# Interface chemistry of a minibinder for a PTS EIIA type-4 domain protein

The target is a bacterial PTS EIIA type-4 domain-containing protein, or possibly one domain of it. Its site is largely helical, with hydrophobic patches bordered by lysines and acidic residues.

Target sequence: MNLLNVVCKEKQSKKNLVIVNWTINKRGELDLIGVIIVGHGNIASELMSISQTILGSQEYFRMANVKTGEGEHAIYSKLSELLDEMKIEDVMILSDIFGGSISNSCLYFAKHKGHIAVVTGVNLPMVLKVLSYRNKVSLNELVHLACKGGKDGIIDACGLLNEEK

Starting binder, 89 residues: DDDDDDEELEELEEFVMKKLPDKVGEKEFDDFLFMLAIYKLGKGESPPGVEIDIEFIKVYKKRFKNKILKKIAEMYLKKLKKRRKKLKK

Modelled complex:
Amino acid sequence: MNLLNVVCKEKQSKKNLVIVNWTINKRGELDLIGVIIVGHGNIASELMSISQTILGSQEYFRMANVKTGEGEHAIYSKLSELLDEMKIEDVMILSDIFGGSISNSCLYFAKHKGHIAVVTGVNLPMVLKVLSYRNKVSLNELVHLACKGGKDGIIDACGLLNEEK
Amino acid sequence: DDDDDDEELEELEEFVMKKLPDKVGEKEFDDFLFMLAIYKLGKGESPPGVEIDIEFIKVYKKRFKNKILKKIAEMYLKKLKKRRKKLKK
């Protein structure tokens, strides 16, 4: 059951069965998905710091802070270095906002490198969800969990307290 | 109480993070992540802030079905109530 129980058929389109090809190590764990947070100012470094305060130290977890005025070339170079450093096939990039040079550089990677997903509008609930589930699901499933986690973490706090009656 | 409670709590937290996602539903585990964040980021520097943290952790405790999650919530509440007394509004 545990070793190599995942059947690899994702590259065989004629079978109409898409199964994510995971390499399961001897411990029976899926390969870890790398995570990069990218944001203007210090958003990425602060989200990384706080998420690790909550969850403990995380492997294959990187960040890039982008200064105002940095062009797409500089952002591209930062991302390329982080991807090369992690040496992991599947990567999720969490960016601060849709649009602009960060978004364009991330989408350029996703379009041209494969096995890279980009989710925008990063917040702390999204990061916590991604880090907690990334070794249990495929990259595509993780995209859905990231989006859901980010949205579900936006709570009417006063409303929540009133509903506990 | 002090160091012993902290060690037990860390062991329970680690067990939950490593093992429990498969044993509880996504919603119950997400509630745990929010409770964990409230507790780990709470500074408790003022009595109103500590009181609010206590109120939210009570909400999550009521939602939990899993006994280990309930126990963690109880331990967090115990520690926050001690902190509230030390601040002595």
């Amino acid at each position: 059951m545990n070793l190599l129980n995942v059947v690899c058929k994702e590259k065989q389109s004629k079978k109409n069965l898409v199964i994510v090809n995971w390499t399961i190590n001897k411990r029976g764990e899926l390969d870890l998905i790398g995570v990069i947070i990218v944001g203007h100012g210090n958003i990425a470094s602060e989200l990384m710091s706080i998420s690790q305060t909550i969850l403990g130290s995380q492997e294959y977890f990187r960040m890039a802070n982008v200064k105002t005025g940095e062009g797409e070339h500089a952002i591209y170079s930062k991302l390329s270095e982080l991807l090369d450093e992690m040496k992991i096939e599947d990567v999720m990039i969490l960016s601060d906002i849709f649009g602009g040079s960060i978004s364009n550089s991330c989408l350029y990677f996703a379009k041209h490198k494969g096995h890279i997903a980009v989710v925008t509008g990063v917040n702390l609930p999204m990061v916590l969800k991604v880090l907690s589930y990334r070794n249990k699901v495929s990259l595509n499933e993780l995209v859905h969990l990231a989006c859901k986690g980010g949205k579900d973490g936006i709570i009417d706090a006063c409303g929540l307290l009133n509903e506990e009656k | 109480d002090d160091d012993d409670d902290d060690e037990e709590l860390e062991e329970l937290e680690e067990f939950v993070m490593k093992k429990l996602p498969d044993k509880v539903g996504e919603k119950e585990f997400d509630d745990f992540l929010f409770m964990l964040a409230i507790y780990k980021l709470g500074k408790g520097e003022s009595p109103p802030g500590v009181e609010i943290d206590i109120e939210f952790i009570k909400v999550y405790k009521k939602r939990f079905k899993n006994k280990i999650l309930k126990k963690i919530a109880e331990m967090y509440l115990k520690k926050l109530k001690k902190r509230r007394k030390k601040l002595k509004k």

All structures and outcomes here are computed predictions, untested by experiment. Each variant is compared with the incumbent, the best design so far. Residues belong to the binder unless assigned to the target.

## Helices 1 and 2

The first variant has phenylalanine in place of Met17, which rests on target Leu55, and tyrosine in place of Phe34, which meets target Pro125 and Gly153. The predicted binding call is a gain, and both are retained. Phe17 keeps the methionine's partner, while Tyr34 lies against target Gly153 and Ile155. Either ring may fill its patch better, but their effects are not separated.

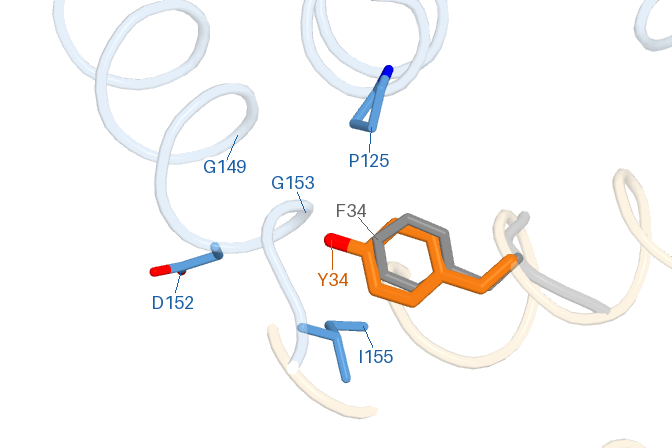
Tyrosine (new, orange) in place of Phe34 (old, gray), with target Pro125, Gly153 and Ile155 (blue). Dashes in these pictures mark polar contacts in a single prediction; a bond that most other predictions lack is treated as absent in the text.

Next come lysine in place of Glu14, which has no stable partner, aspartate in place of Lys18, which grazes target Lys136, and arginine in place of Lys62, which pairs with target Glu164. This variant is expected to bind about as tightly as the incumbent and is set aside. Asp18 makes a backbone hydrogen bond to target Lys136, apparently without net benefit, and Arg62 preserves the salt bridge.

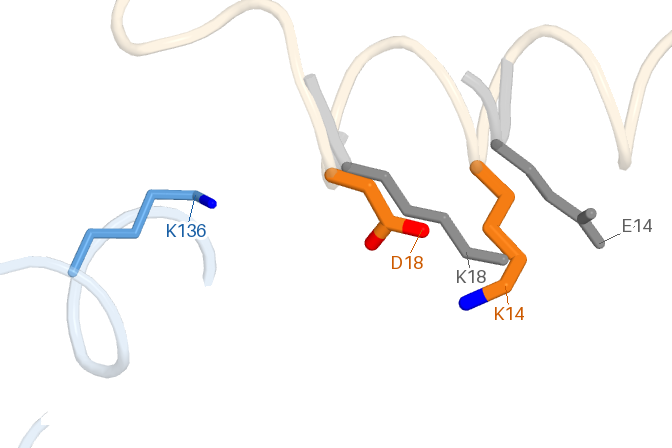
Aspartate in place of Lys18 and lysine in place of Glu14, with target Lys136.

The binder bearing only lysine in place of the unengaged Glu14 is modelled to stick as well as the incumbent, which stays. The lysine also finds no lasting partner, probably explaining the indifference to charge.

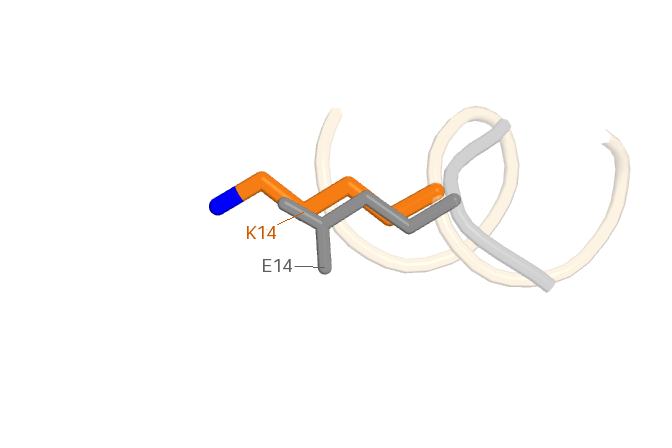
Lysine in place of Glu14, with no target residue nearby.

Aspartate in place of Lys18 returns with isoleucine in place of Pro21, both beside target Lys136, and arginine in place of Lys40, which leans on target Ile54. In predicted binding, the set improves on the incumbent and is carried forward. Ile21 spans target Ser132, Tyr133 and Lys136, Arg40 adds a hydrogen bond to the backbone of target Ile54, and Asp18 only brushes the target. Broader packing, removal of a helical proline or the added bond could each contribute.

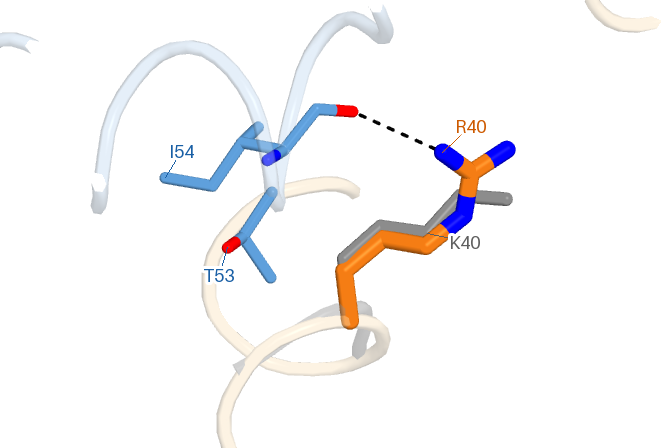
Arginine in place of Lys40 near target Thr53 and Ile54, with the old binder overlaid on the new pose.

## The hydrophobic face and its lysine border

Serine in place of Leu33, which contacts target Leu128, accompanies aspartate in place of Phe56, which covers target Ala157 and Leu161. What follows for computed binding is severe impairment, and both are dropped. The binder cannot be placed reliably, so its contacts are unknown. Small polar groups probably suit these nonpolar patches poorly, though neither replacement is isolated.

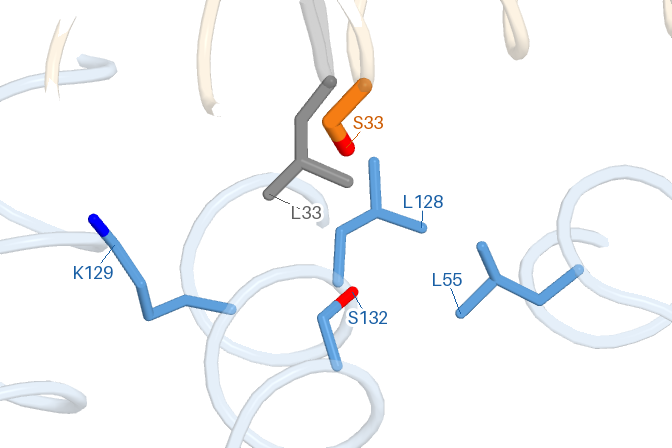
Serine in place of Leu33, with target Leu55, Leu128, Lys129 and Ser132.

Threonine in place of Glu11 and alanine in place of Glu14, both unengaged, join leucine in place of Ile21, which touches target Ser132, Tyr133 and Lys136. The predicted call is no change, and the incumbent stands. Leu21 keeps the same partners, suggesting that either branched hydrophobic side chain serves.

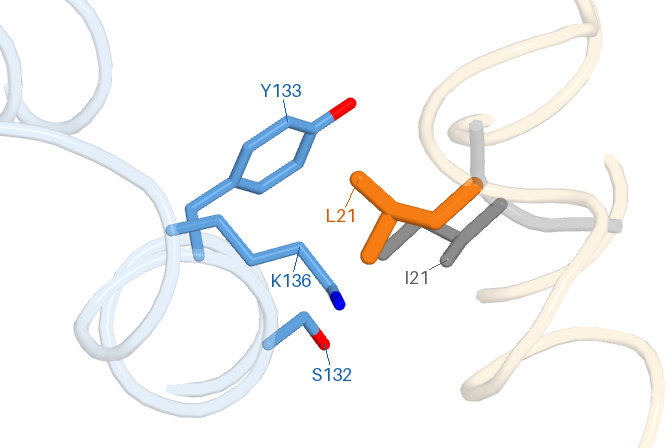
Leucine in place of Ile21, with target Ser132, Tyr133 and Lys136.

Another variant has aspartate in place of Glu26, which pairs with target Lys129; alanine in place of Leu41, which covers target Ile50, Thr53 and Ile54; and isoleucine in place of Tyr60, which skims target Ile155. It is expected to bind less tightly than the incumbent and is discarded. Asp26 keeps the salt bridge but sits near the like-charged target Asp152, Ala41 reaches only target Ile50, and Ile60 has no stable contact. Repulsion and thinner packing are both plausible causes.

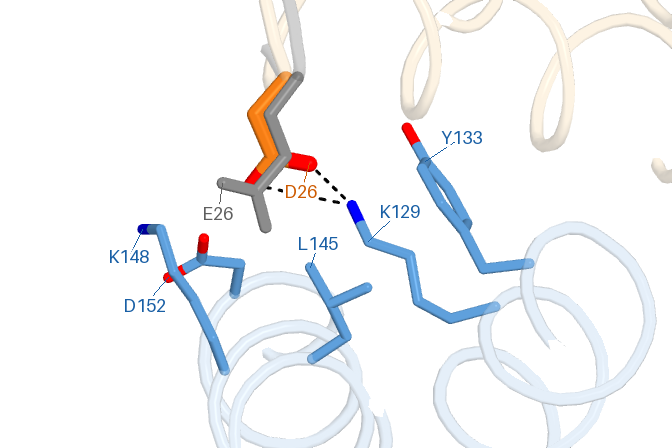
Aspartate in place of Glu26, with target Lys129, Lys148 and Asp152.

Methionine in place of Asp22 alters a residue salt-bridged to target Lys136. This binder is predicted to stick better than the incumbent and succeeds it. Met22 lies against target Tyr133 and Lys136, while Phe17 gains contact with target Ser132 and Asp18 a backbone hydrogen bond to target Lys136. Packing against the aromatic ring and the lysine's hydrocarbon stem seems worth more than the ion pair.

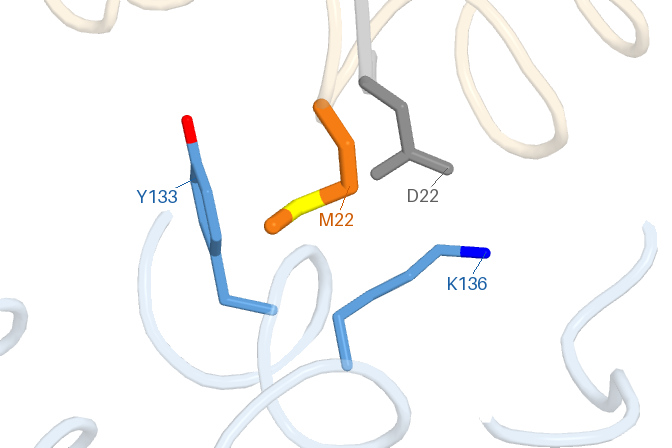
Methionine in place of Asp22, with target Tyr133 and Lys136.

Glutamate in place of Lys81 reverses a helix 4 charge that has no target partner. In modelled binding, it is neither a gain nor a loss, and is not kept. Glu81 likewise makes no contact, probably lying too far away to matter.

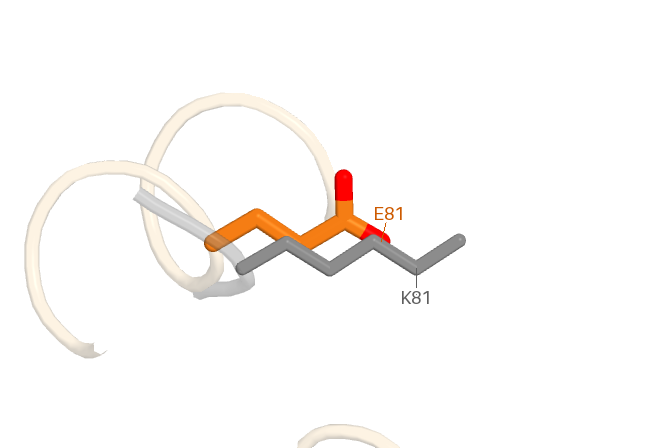
Glutamate in place of Lys81, with no target residue nearby.

Arginine in place of Glu26 comes with tyrosine in place of Phe29 and aspartate in place of Arg63. Glu26 bridges target Lys129 and Lys148, Phe29 rests on target Ser132 and Tyr133, and Arg63 grazes target Leu160 and Glu164. The predicted consequence for complex formation is a large loss, so the incumbent remains. Arg26 forfeits the salt bridges, Asp63 sits near target Glu164, and Tyr29 adds a hydrogen bond to target Ser132. The charge reversals are the likelier causes, although neither is tested alone.

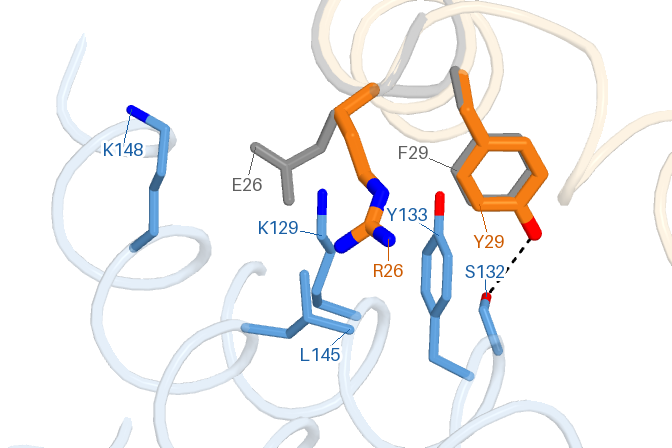
Arginine in place of Glu26 and tyrosine in place of Phe29, with target Lys129, Ser132, Tyr133 and Lys148.

The binder next receives tyrosine in place of the unengaged Glu11 and serine in place of Ile21, which covers target Ser132, Tyr133 and Lys136. Predicted binding is impaired, and neither is retained. Tyr11 finds no partner, while Ser21 trades packing for hydrogen bonds to target Tyr133 and Lys136. These probably fail to repay the lost hydrophobic contact.

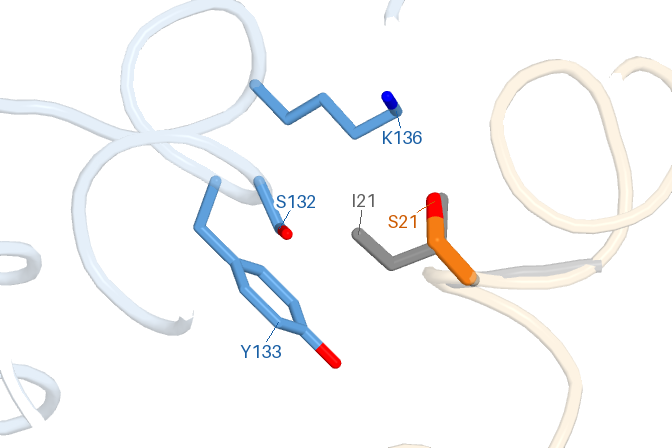
Serine in place of Ile21, with target Ser132, Tyr133 and Lys136.

## Helices 1 and 3 and the surrounding surface

Tryptophan in place of Glu14, now paired with target Lys11, accompanies leucine in place of Tyr60, which brushes target Ile155 and Leu160. The computed call is no change, and the incumbent stays. Trp14 settles against target Ile19, perhaps offsetting the lost salt bridge, while Leu60 makes no lasting contact.

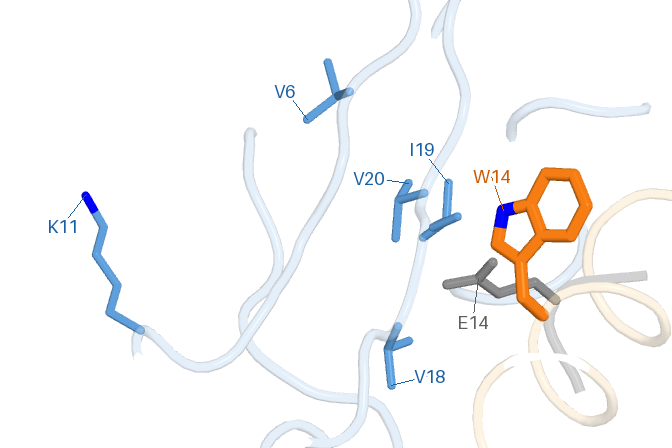
Tryptophan in place of Glu14, with target Lys11 and Ile19.

Taken alone, serine in place of Asp1, a terminal residue without target contacts, is expected to match the incumbent and is not adopted. Ser1 also lies off the interface, the likely reason.

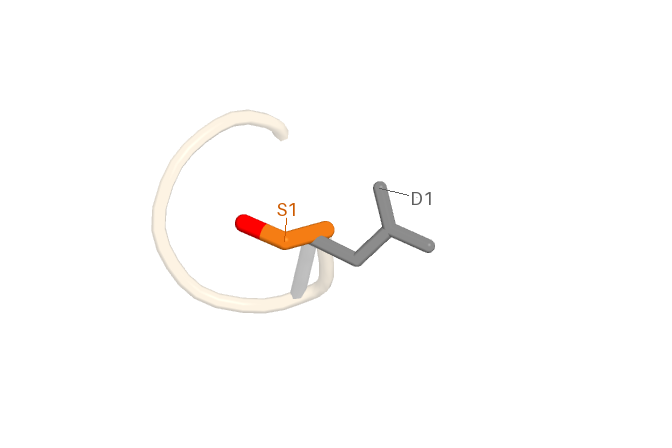
Serine in place of Asp1, with no target residue nearby.

The binder bearing isoleucine in place of Leu9, also unengaged, is predicted to stick as well as the incumbent, which remains. Ile9 gains no partner, and the similar side chain presumably disturbs little.

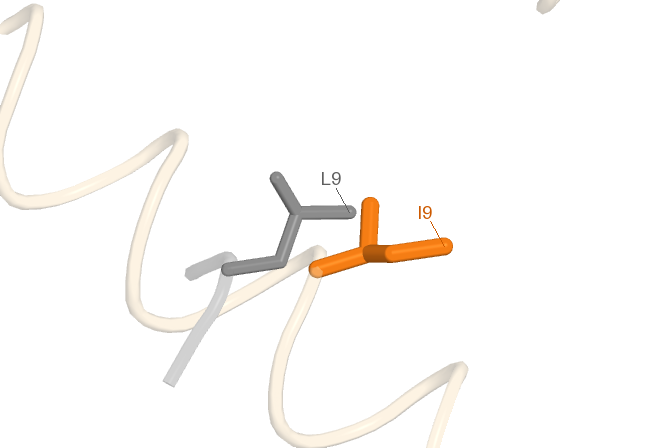
Isoleucine in place of Leu9, with no target residue nearby.

Methionine in place of Leu12, which lacks a target partner, joins alanine in place of Val59, which contacts target Leu160 and Glu164. In predicted binding, the pair is a large step backward and is rejected. No dependable bound arrangement emerges. Lost packing at position 59 is plausible, but an effect of Met12 on the binder's fold cannot be excluded.

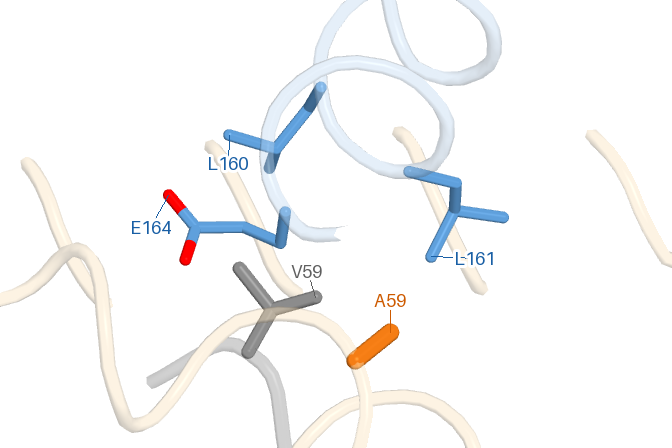
Alanine in place of Val59, overlaid on the earlier pose, with target Leu160, Leu161 and Glu164.

Lysine in place of Glu14, the partner of target Lys11, recurs with glycine in place of Ser46 and glutamate in place of Lys85, both off the interface. The modelled consequence for complex formation is no difference, and none is kept. Lys14 pairs with target Glu10 instead, suggesting that this edge accommodates either charge.

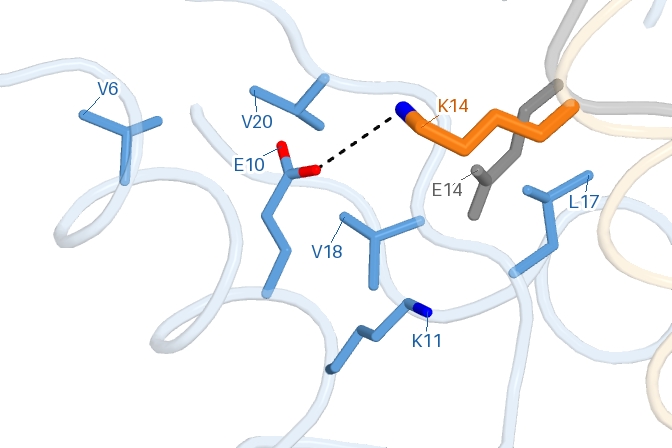
Lysine in place of Glu14, with target Glu10 and Lys11.

Proline in place of Glu14 again alters the partner of target Lys11. What follows is a severe predicted impairment, and the variant is dropped. Pro14 has no stable contact and the binder shifts: Phe17 and Ile21 lose target Ser132, and Asp18 loses its backbone hydrogen bond. Since lysine, alanine and tryptophan are tolerated here, proline probably acts by distorting helix 1.

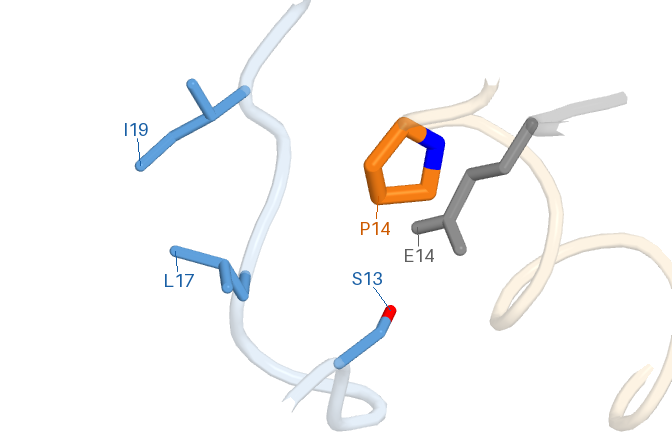
Proline in place of Glu14 near target Ser13, Leu17 and Ile19, with the old binder overlaid on the new pose.

For glutamate in place of Asp4, which has no target partner, the predicted call is no change, and the incumbent stands. Glu4 keeps the charge and remains unengaged, which likely explains the result.

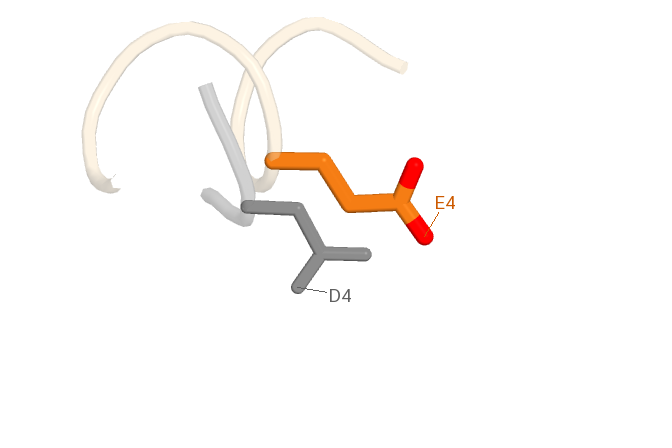
Glutamate in place of Asp4, with no target residue nearby.

## The whole interface

The best design carries Phe17, Asp18, Ile21, Met22, Tyr34 and Arg40. It is predicted to bind far better than the start, with a confidently modelled interface.

Final sequence: DDDDDDEELEELEEFVFDKLIMKVGEKEFDDFLYMLAIYRLGKGESPPGVEIDIEFIKVYKKRFKNKILKKIAEMYLKKLKKRRKKLKK

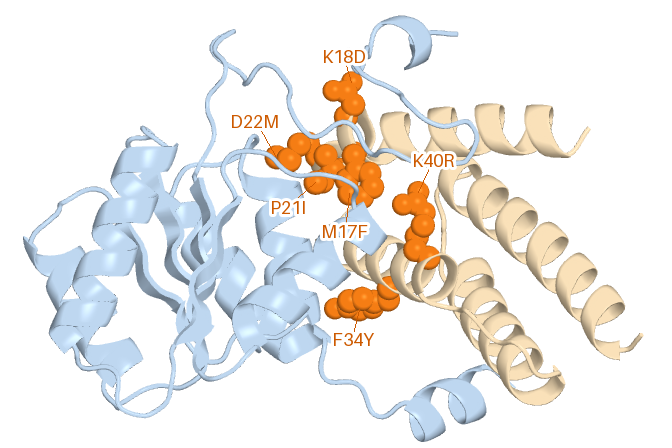
The final complex, with the target pale blue, the binder pale orange and side chains that differ from the start as orange spheres.

The predictions favor a broad hydrophobic face. On helix 1, this means Phe17 against target Leu55, and isoleucine or leucine at 21 with methionine at 22 over target Tyr133 and Lys136. Only the Met22 gain is isolated. On helix 2, they favor aromatic residues at 29 and 34, Leu33 against target Leu128, and Leu36, Ala37, Arg40 and Leu41 around target Ile54. On helix 3, Phe56 and Val59 cover the patch around target Leu160. The favored charge pairing places Glu26 between target Lys129 and Lys148.

The predictions disfavor proline at 14 and, on the evidence of combined replacements, small or polar side chains at 21, 33, 41, 56 and 59 and charge reversals at 26 and 63. Replacements confined to positions off the interface bring no predicted benefit.